Mutating a nanobody against a Streptosporangiaceae oxidoreductase

The target is an FAD-dependent pyridine nucleotide-disulfide oxidoreductase from Streptosporangiaceae, possibly just one domain of it. The site is mostly helical, with a short strand and a loop, and mixes charged and hydrophobic side chains. All structures and binding outcomes here are computer predictions, not measurements.

Target sequence: MAVVERDDVRRLLESPAPDATLVLVEGRCEVVPGDAADGLVIASRRDLEDEVGGEDLDDGQLGRLADRLDSVVRDLGA

Starting nanobody, numbered sequentially along the chain: EVQLVESGGGVVQPGRSLRLSCAASGFTLRARIMHWVRQAPGKGLEWIGNIQTNGNTNYNPSLKSLVTISRDDSTNTLYLQMNSLRAEDTAIYYCARESMLTGEPSYWGKGTLVTVSS

Here is the predicted structure of the unmutated complex.
Amino acid sequence: MAVVERDDVRRLLESPAPDATLVLVEGRCEVVPGDAADGLVIASRRDLEDEVGGEDLDDGQLGRLADRLDSVVRDLGA
Amino acid sequence: EVQLVESGGGVVQPGRSLRLSCAASGFTLRARIMHWVRQAPGKGLEWIGNIQTNGNTNYNPSLKSLVTISRDDSTNTLYLQMNSLRAEDTAIYYCARESMLTGEPSYWGKGTLVTVSS
Repeated sequence: MAVVERDDVRRLLESPAPDATLVLVEGRCEVVPGDAADGLVIASRRDLEDEVGGEDLDDGQLGRLADRLDSVVRDLGA
Repeated sequence: EVQLVESGGGVVQPGRSLRLSCAASGFTLRARIMHWVRQAPGKGLEWIGNIQTNGNTNYNPSLKSLVTISRDDSTNTLYLQMNSLRAEDTAIYYCARESMLTGEPSYWGKGTLVTVSS
């Protein structure tokens, strides 16, 4: 069962706050403002935007990011 | 803002050891695959090795016995330990962050110069 899914990544990248972060709280992913991050920080919107070079990812690219981040979550907290 | 700042370079005598640091800010170092790469004067880039998110390391076979990559999650810092330095190890040493999309190093520090000379 994946903890980080495609929609989580989409919500992060589409957040209006450039410092939005993806955090793990009680086994669930949440997107929060950077200054309100509490829990295990997985990635920030700004950080991932450097990766993507643009704003429109196809479903395959979103899936790859979600898989990579899910693997990170498993390595960090599971 | 994402930054990588290498330090610890300088002039060292052959046969000595040296530990380089790469201080990361703007992202969680432990959450990313990180690489060390060097470039000798007038030469191309030479991959040294990487450290994966689970802590596993991979090394250039020609350097494997001479280098160790590690990280300190509490200080968000990547390290390169180099032993038995030789003149041919003179280079600019870079840390770089691997892209999650392409699997290639995509964000680089400015580098730190190591000169091995008597």

Each mutant is built on the running best, initially this nanobody, and compared with it.

The first mutation is L101Y in CDR3, where leucine rests against the target's Val52 and Gln61. It is predicted to leave the nanobody a better binder, and is kept. Tyrosine contacts the target's Glu51, Val52 and Leu57 and hydrogen bonds to Glu55, Gln61 and, through its backbone, Arg68. A ring with a polar tip seems to suit this mixed surface, outweighing the loss of binder Asn54's hydrogen bond to Asp75 and binder Glu98's salt bridge to Arg68.

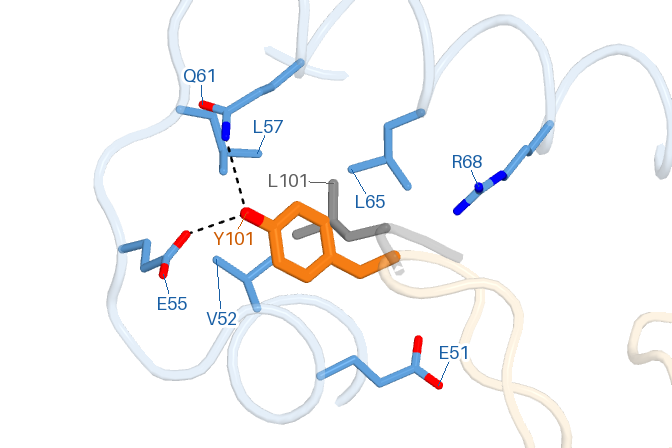
L101Y, with the old side chain gray, the new one orange, and target residues including Val52, Glu55, Leu57 and Gln61 blue. Only one of the repeated predictions is pictured each time, with dashes for its possible hydrogen bonds; only those that persist from model to model count as bonds in the text.

Next come A31I and E98L. Ala31 in CDR1 only grazes the target's Val41, Ile42, Val72 and Leu76, while Glu98 in CDR3 brushes Glu51. Predicted binding is far down against the running best. No reliable pose emerges, so either crowding by isoleucine or removal of the glutamate could be responsible.

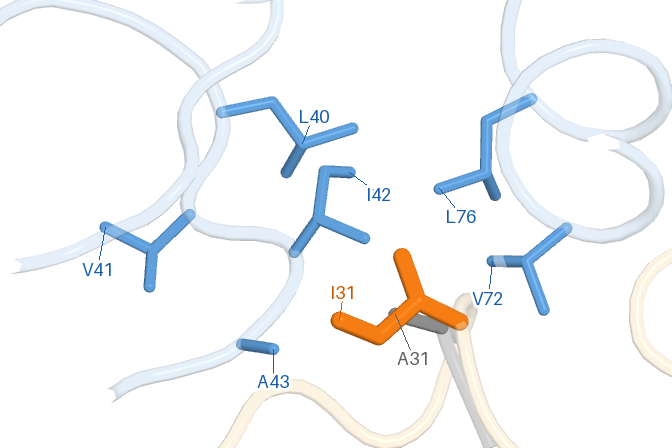
A31I overlaid on the earlier pose, near target Ile42, Val72 and Leu76.

A31V replaces the same lightly engaged alanine on its own. Its modelled effect is to strengthen binding, and it carries forward. Valine sits against the target's Leu40, Ile42 and Val72, probably filling hydrophobic space that alanine is too small to occupy.

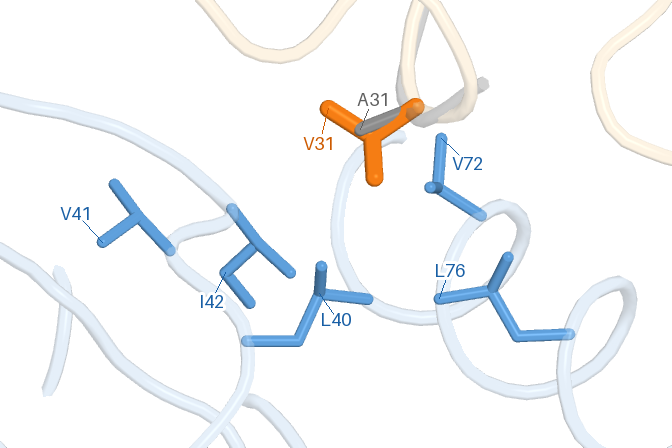
A31V beside target Leu40, Ile42 and Val72.

R97N changes a CDR3 arginine that forms salt bridges with the target's Asp47 and Glu51. Introduced into this binder, it is a large predicted setback. The model cannot place the mutant with confidence, plausibly because a short, neutral amide cannot pair with those acids as arginine does.

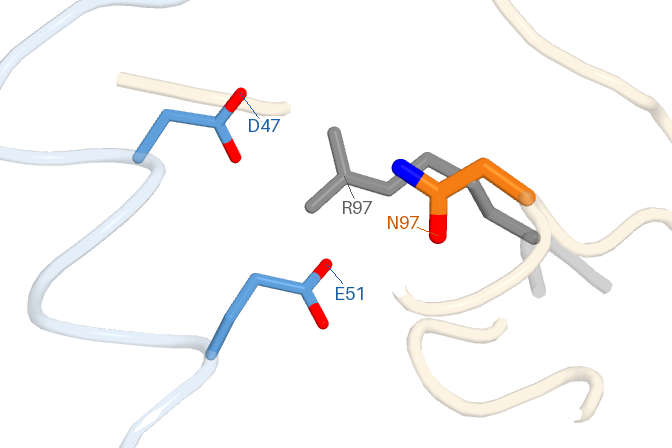
R97N with target Asp47 and Glu51.

S99P and Y101G arrive together in CDR3. Ser99 lightly touches the target's Glu51 and Arg68, and Tyr101 engages Val52, Leu57 and Gln61. The pair makes for a much worse binder in the prediction, with no dependable pose. Glycine removes the ring and proline constrains the backbone, and either might unsettle the loop.

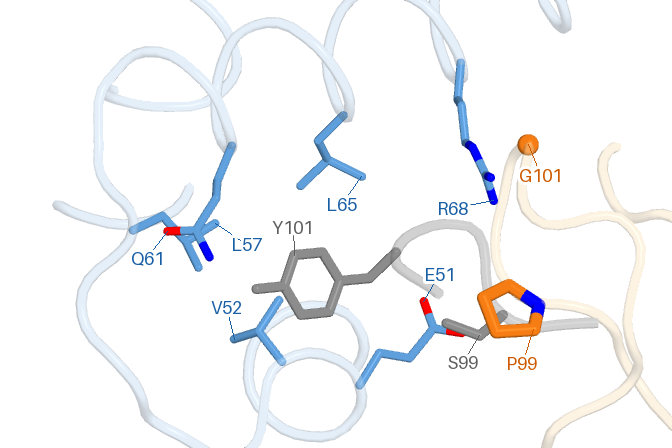
S99P and Y101G overlaid on the earlier pose, near target Glu51, Val52, Leu57 and Arg68.

Another mutant combines S99N, at that same serine, with P105L, at a CDR3 proline lacking steady target contact. The model says they strengthen the interface, and both stay. Asn99 lies against target Glu51 and hydrogen bonds to its backbone, while binder Met100 gains contact with target Leu65. Leu105 makes no lasting contact, so asparagine is the likelier contributor, though an effect of position 105 on loop shape remains possible.

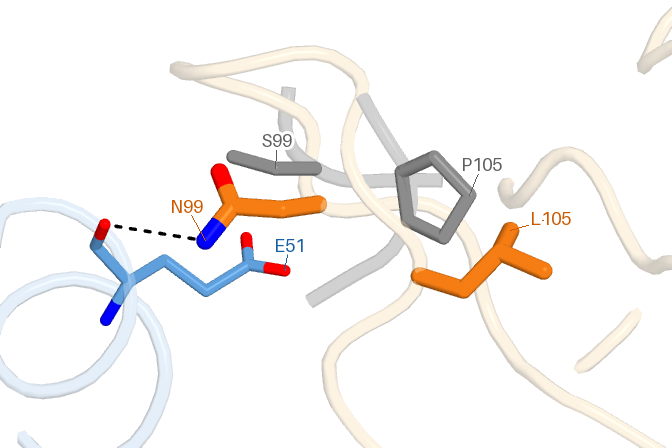
S99N and P105L with target Glu51.

Y101N replaces the tyrosine that covers the target's Val52 and Leu57 and hydrogen bonds to Glu55 and Gln61. Against the running best, it is predicted to give a poorer binder. Asparagine keeps Val52 and hydrogen bonds to Arg68, but apparently lacks the reach for tyrosine's other partners.

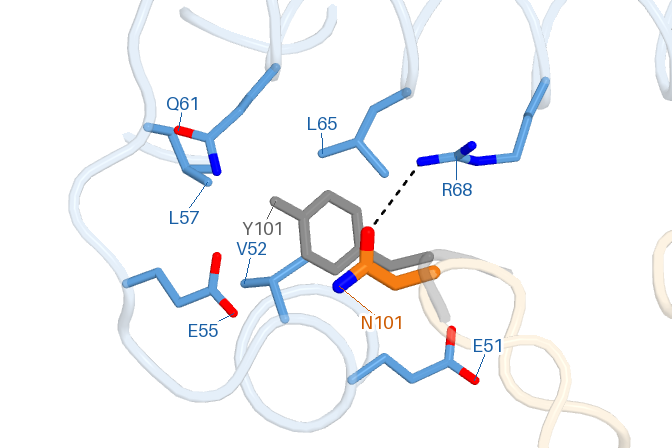
Y101N among target Val52, Glu55, Leu57, Gln61 and Arg68.

R32K and M100W follow. Arg32 in CDR1 pairs with the target's Asp47 and Glu51. Met100 in CDR3 nestles against Leu65, Arg68 and Leu69, with its backbone hydrogen bonded to Glu51 and Arg68. Computed binding is sharply down. Lysine retains the salt bridges, while tryptophan adds target Leu48 but loses Leu69 and the bond to Arg68, and binder Val31 leaves target Ile42. The bulky ring may shift the fit, although the lysine cannot be cleared of blame.

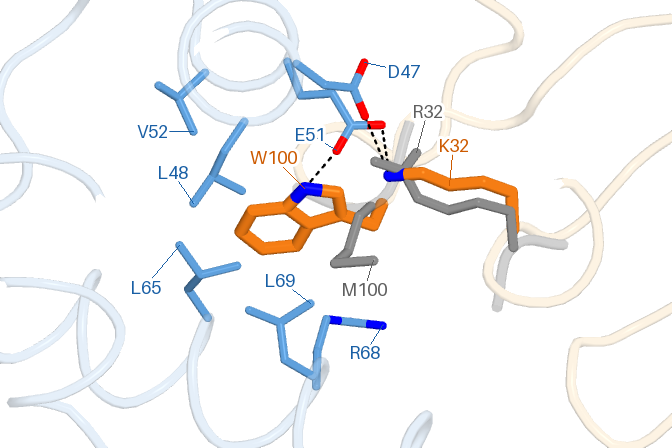
R32K and M100W with target Asp47, Leu48, Glu51, Leu65, Arg68 and Leu69.

T28S is paired with Y101L. Thr28 in CDR1 touches the target's Leu40 and hydrogen bonds to the backbone of Val41, and Tyr101 holds Val52, Glu55, Leu57 and Gln61. The expected effect is to weaken binding greatly. Serine only skims the strand and leucine keeps just Val52, so both losses probably contribute.

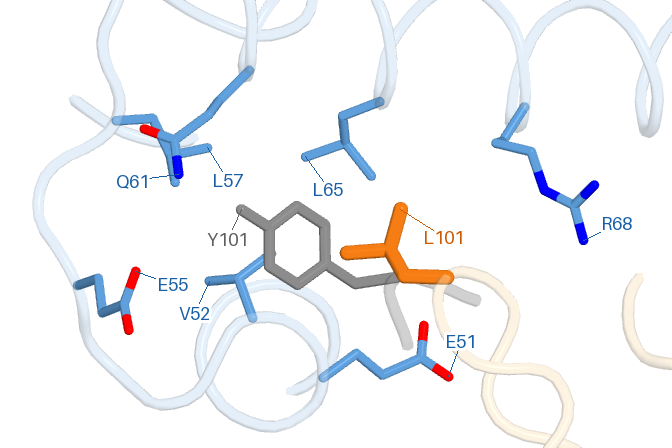
Y101L near target Val52, Glu55, Leu57 and Gln61.

T53R alters a CDR2 threonine that sits against the target's Val72 and Asp75 and hydrogen bonds to the latter. It is a major setback for predicted binding, and leaves no trustworthy pose. An arginine near an aspartate looks attractive, but there may be room here only for a compact side chain.

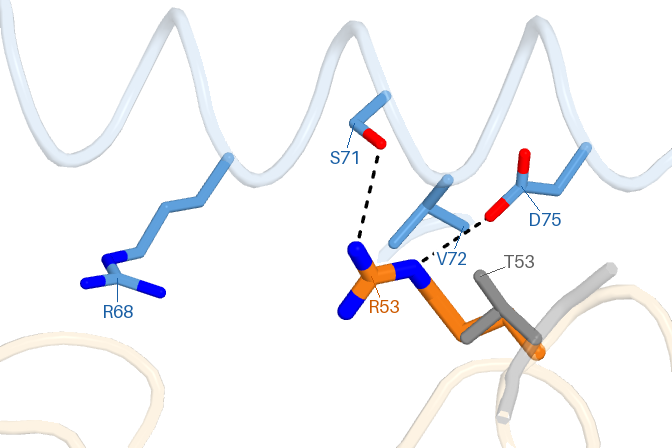
T53R beside target Arg68, Ser71, Val72 and Asp75.

R32Y swaps out the CDR1 arginine that bridges to the target's Asp47 and Glu51. It makes for a far worse binder in the model. The pose becomes uncertain, and the simplest reading is that these acids need a positive partner.

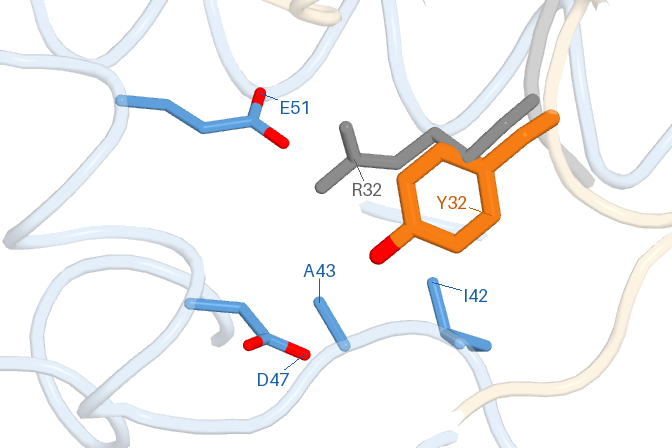
R32Y with target Ile42, Ala43, Asp47 and Glu51.

N99S and Y101L restore the starting residues where asparagine holds target Glu51 and tyrosine spans Val52, Glu55, Leu57 and Gln61. The model says this weakens the interface severely, and finds no convincing pose. Undoing earlier gains fits a decline, but the contacts do not explain its size, since the starting nanobody docks with both residues.

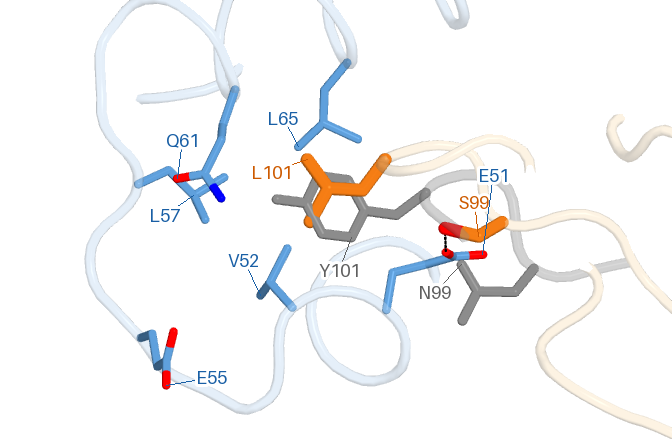
N99S and Y101L near target Glu51, Val52, Leu57 and Gln61.

M100N with Y101L changes that tyrosine along with the methionine lying on the target's Leu65, Arg68 and Leu69. This is predicted to leave a much poorer binder, without a reliable placement. Shrinking both neighbors likely strips away much of CDR3's packing.

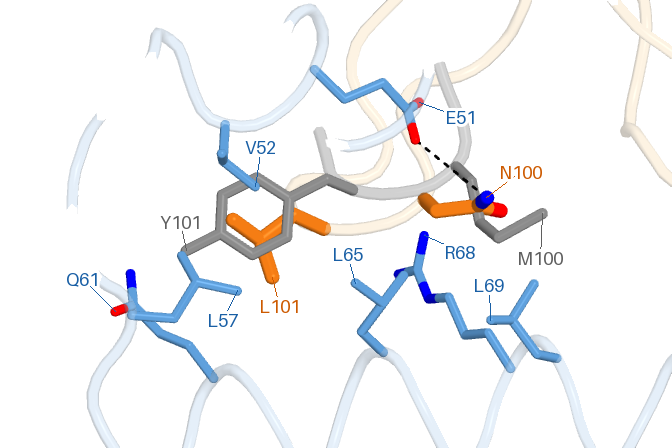
M100N and Y101L among target Val52, Leu57, Leu65, Arg68 and Leu69.

M100N then appears with N54K, at a CDR2 asparagine touching target Asp75. Modelled binding is far below the running best. Lysine contacts the target's Asp75 and Ala78, and binder Val31 picks up Leu40, but Asn100 keeps only its backbone bond to Glu51. Losing methionine's hydrophobic contacts is the likely cause, though it is not isolated here.

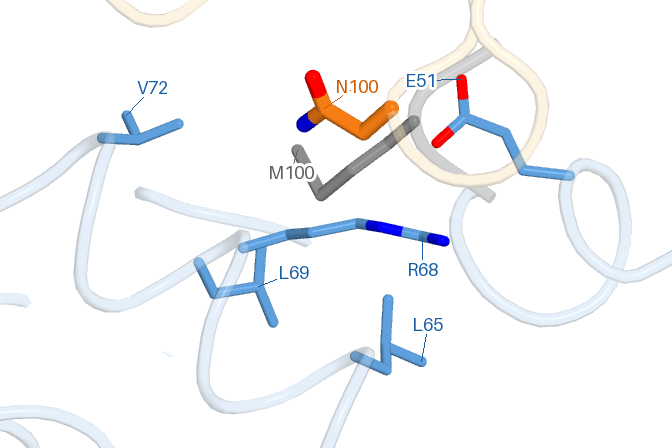
M100N with target Glu51, Leu65, Arg68 and Leu69.

N54S and G103L change the same asparagine beside target Asp75 and a CDR3 glycine with no stable target contact. Their predicted effect is to strengthen binding, and both join the running best. Ser54 hydrogen bonds through its backbone to Asp75, and Leu103 leans on target Arg68, perhaps along its aliphatic stem. Either or both could supply the gain.

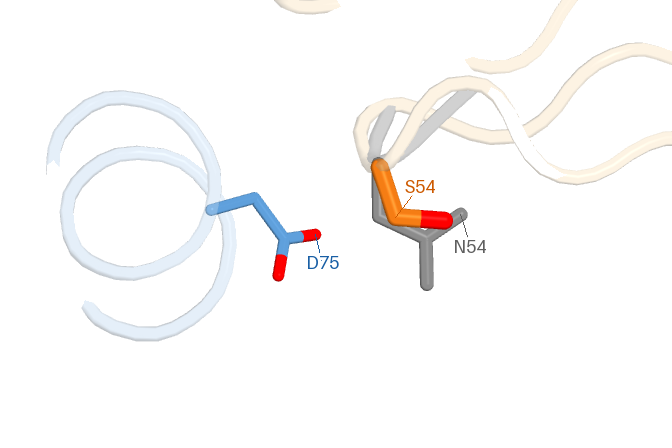
N54S beside target Asp75.

T53W and R97T replace the threonine on the target's Val72 and Asp75 and the CDR3 arginine paired with Asp47 and Glu51. Together they are a large setback for computed binding, with no credible pose. Added bulk at 53 and lost charge at 97 each echo an earlier single mutant, so both may matter.

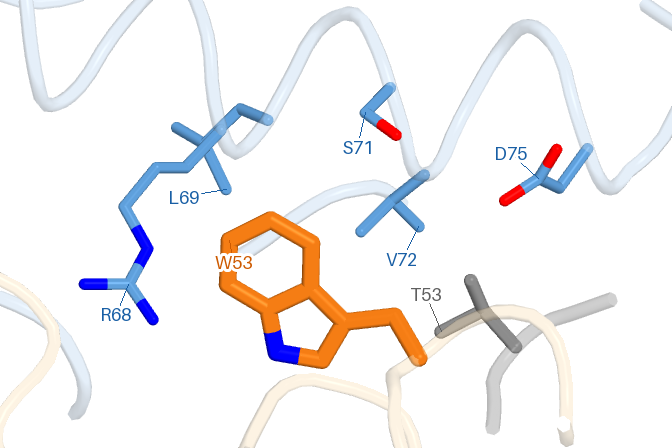
T53W near target Arg68, Ser71, Val72 and Asp75.

The overall best carries A31V, N54S, S99N, L101Y, G103L and P105L. It is predicted to bind far better than the start, with a confidently modelled interface.

Final sequence: EVQLVESGGGVVQPGRSLRLSCAASGFTLRVRIMHWVRQAPGKGLEWIGNIQTSGNTNYNPSLKSLVTISRDDSTNTLYLQMNSLRAEDTAIYYCARENMYTLELSYWGKGTLVTVSS

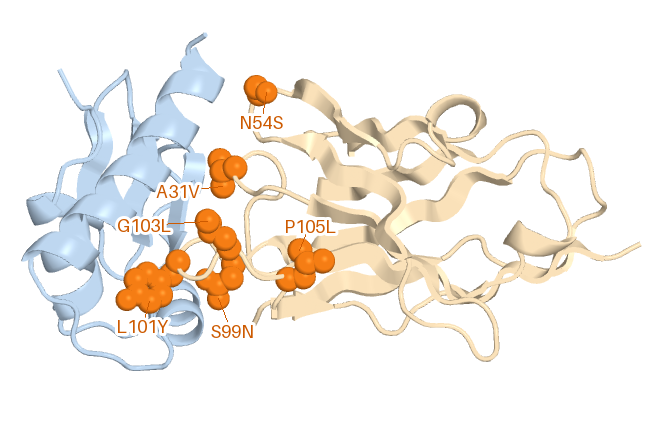
The final complex, with the target pale blue, the binder pale orange and side chains that differ from the start as orange spheres.

For this target, the predictions favor positive charge at binder positions 32 and 97, both arginine here, facing Asp47 and Glu51. Around that pairing they favor well-fitted hydrophobic groups: valine at 31 against the target's Ile42 and Val72, flexible methionine at 100 over Leu65 and Leu69, and tyrosine at 101, which covers Val52 and Leu57 while hydrogen bonding to Gln61.

Compact polar residues complete the predicted interface, with binder Thr28 at the target's Val41 backbone, Thr53 and Ser54 at Asp75, and Asn99 at Glu51, while Leu103 adds packing on Arg68. The evidence for positions 28, 54, 99, 100 and 103 comes only from paired mutations, so it is less certain. The predictions argue against neutralizing either arginine, putting a large residue at 53 or shortening 101, and more tentatively against a much bulkier or more polar residue at 100.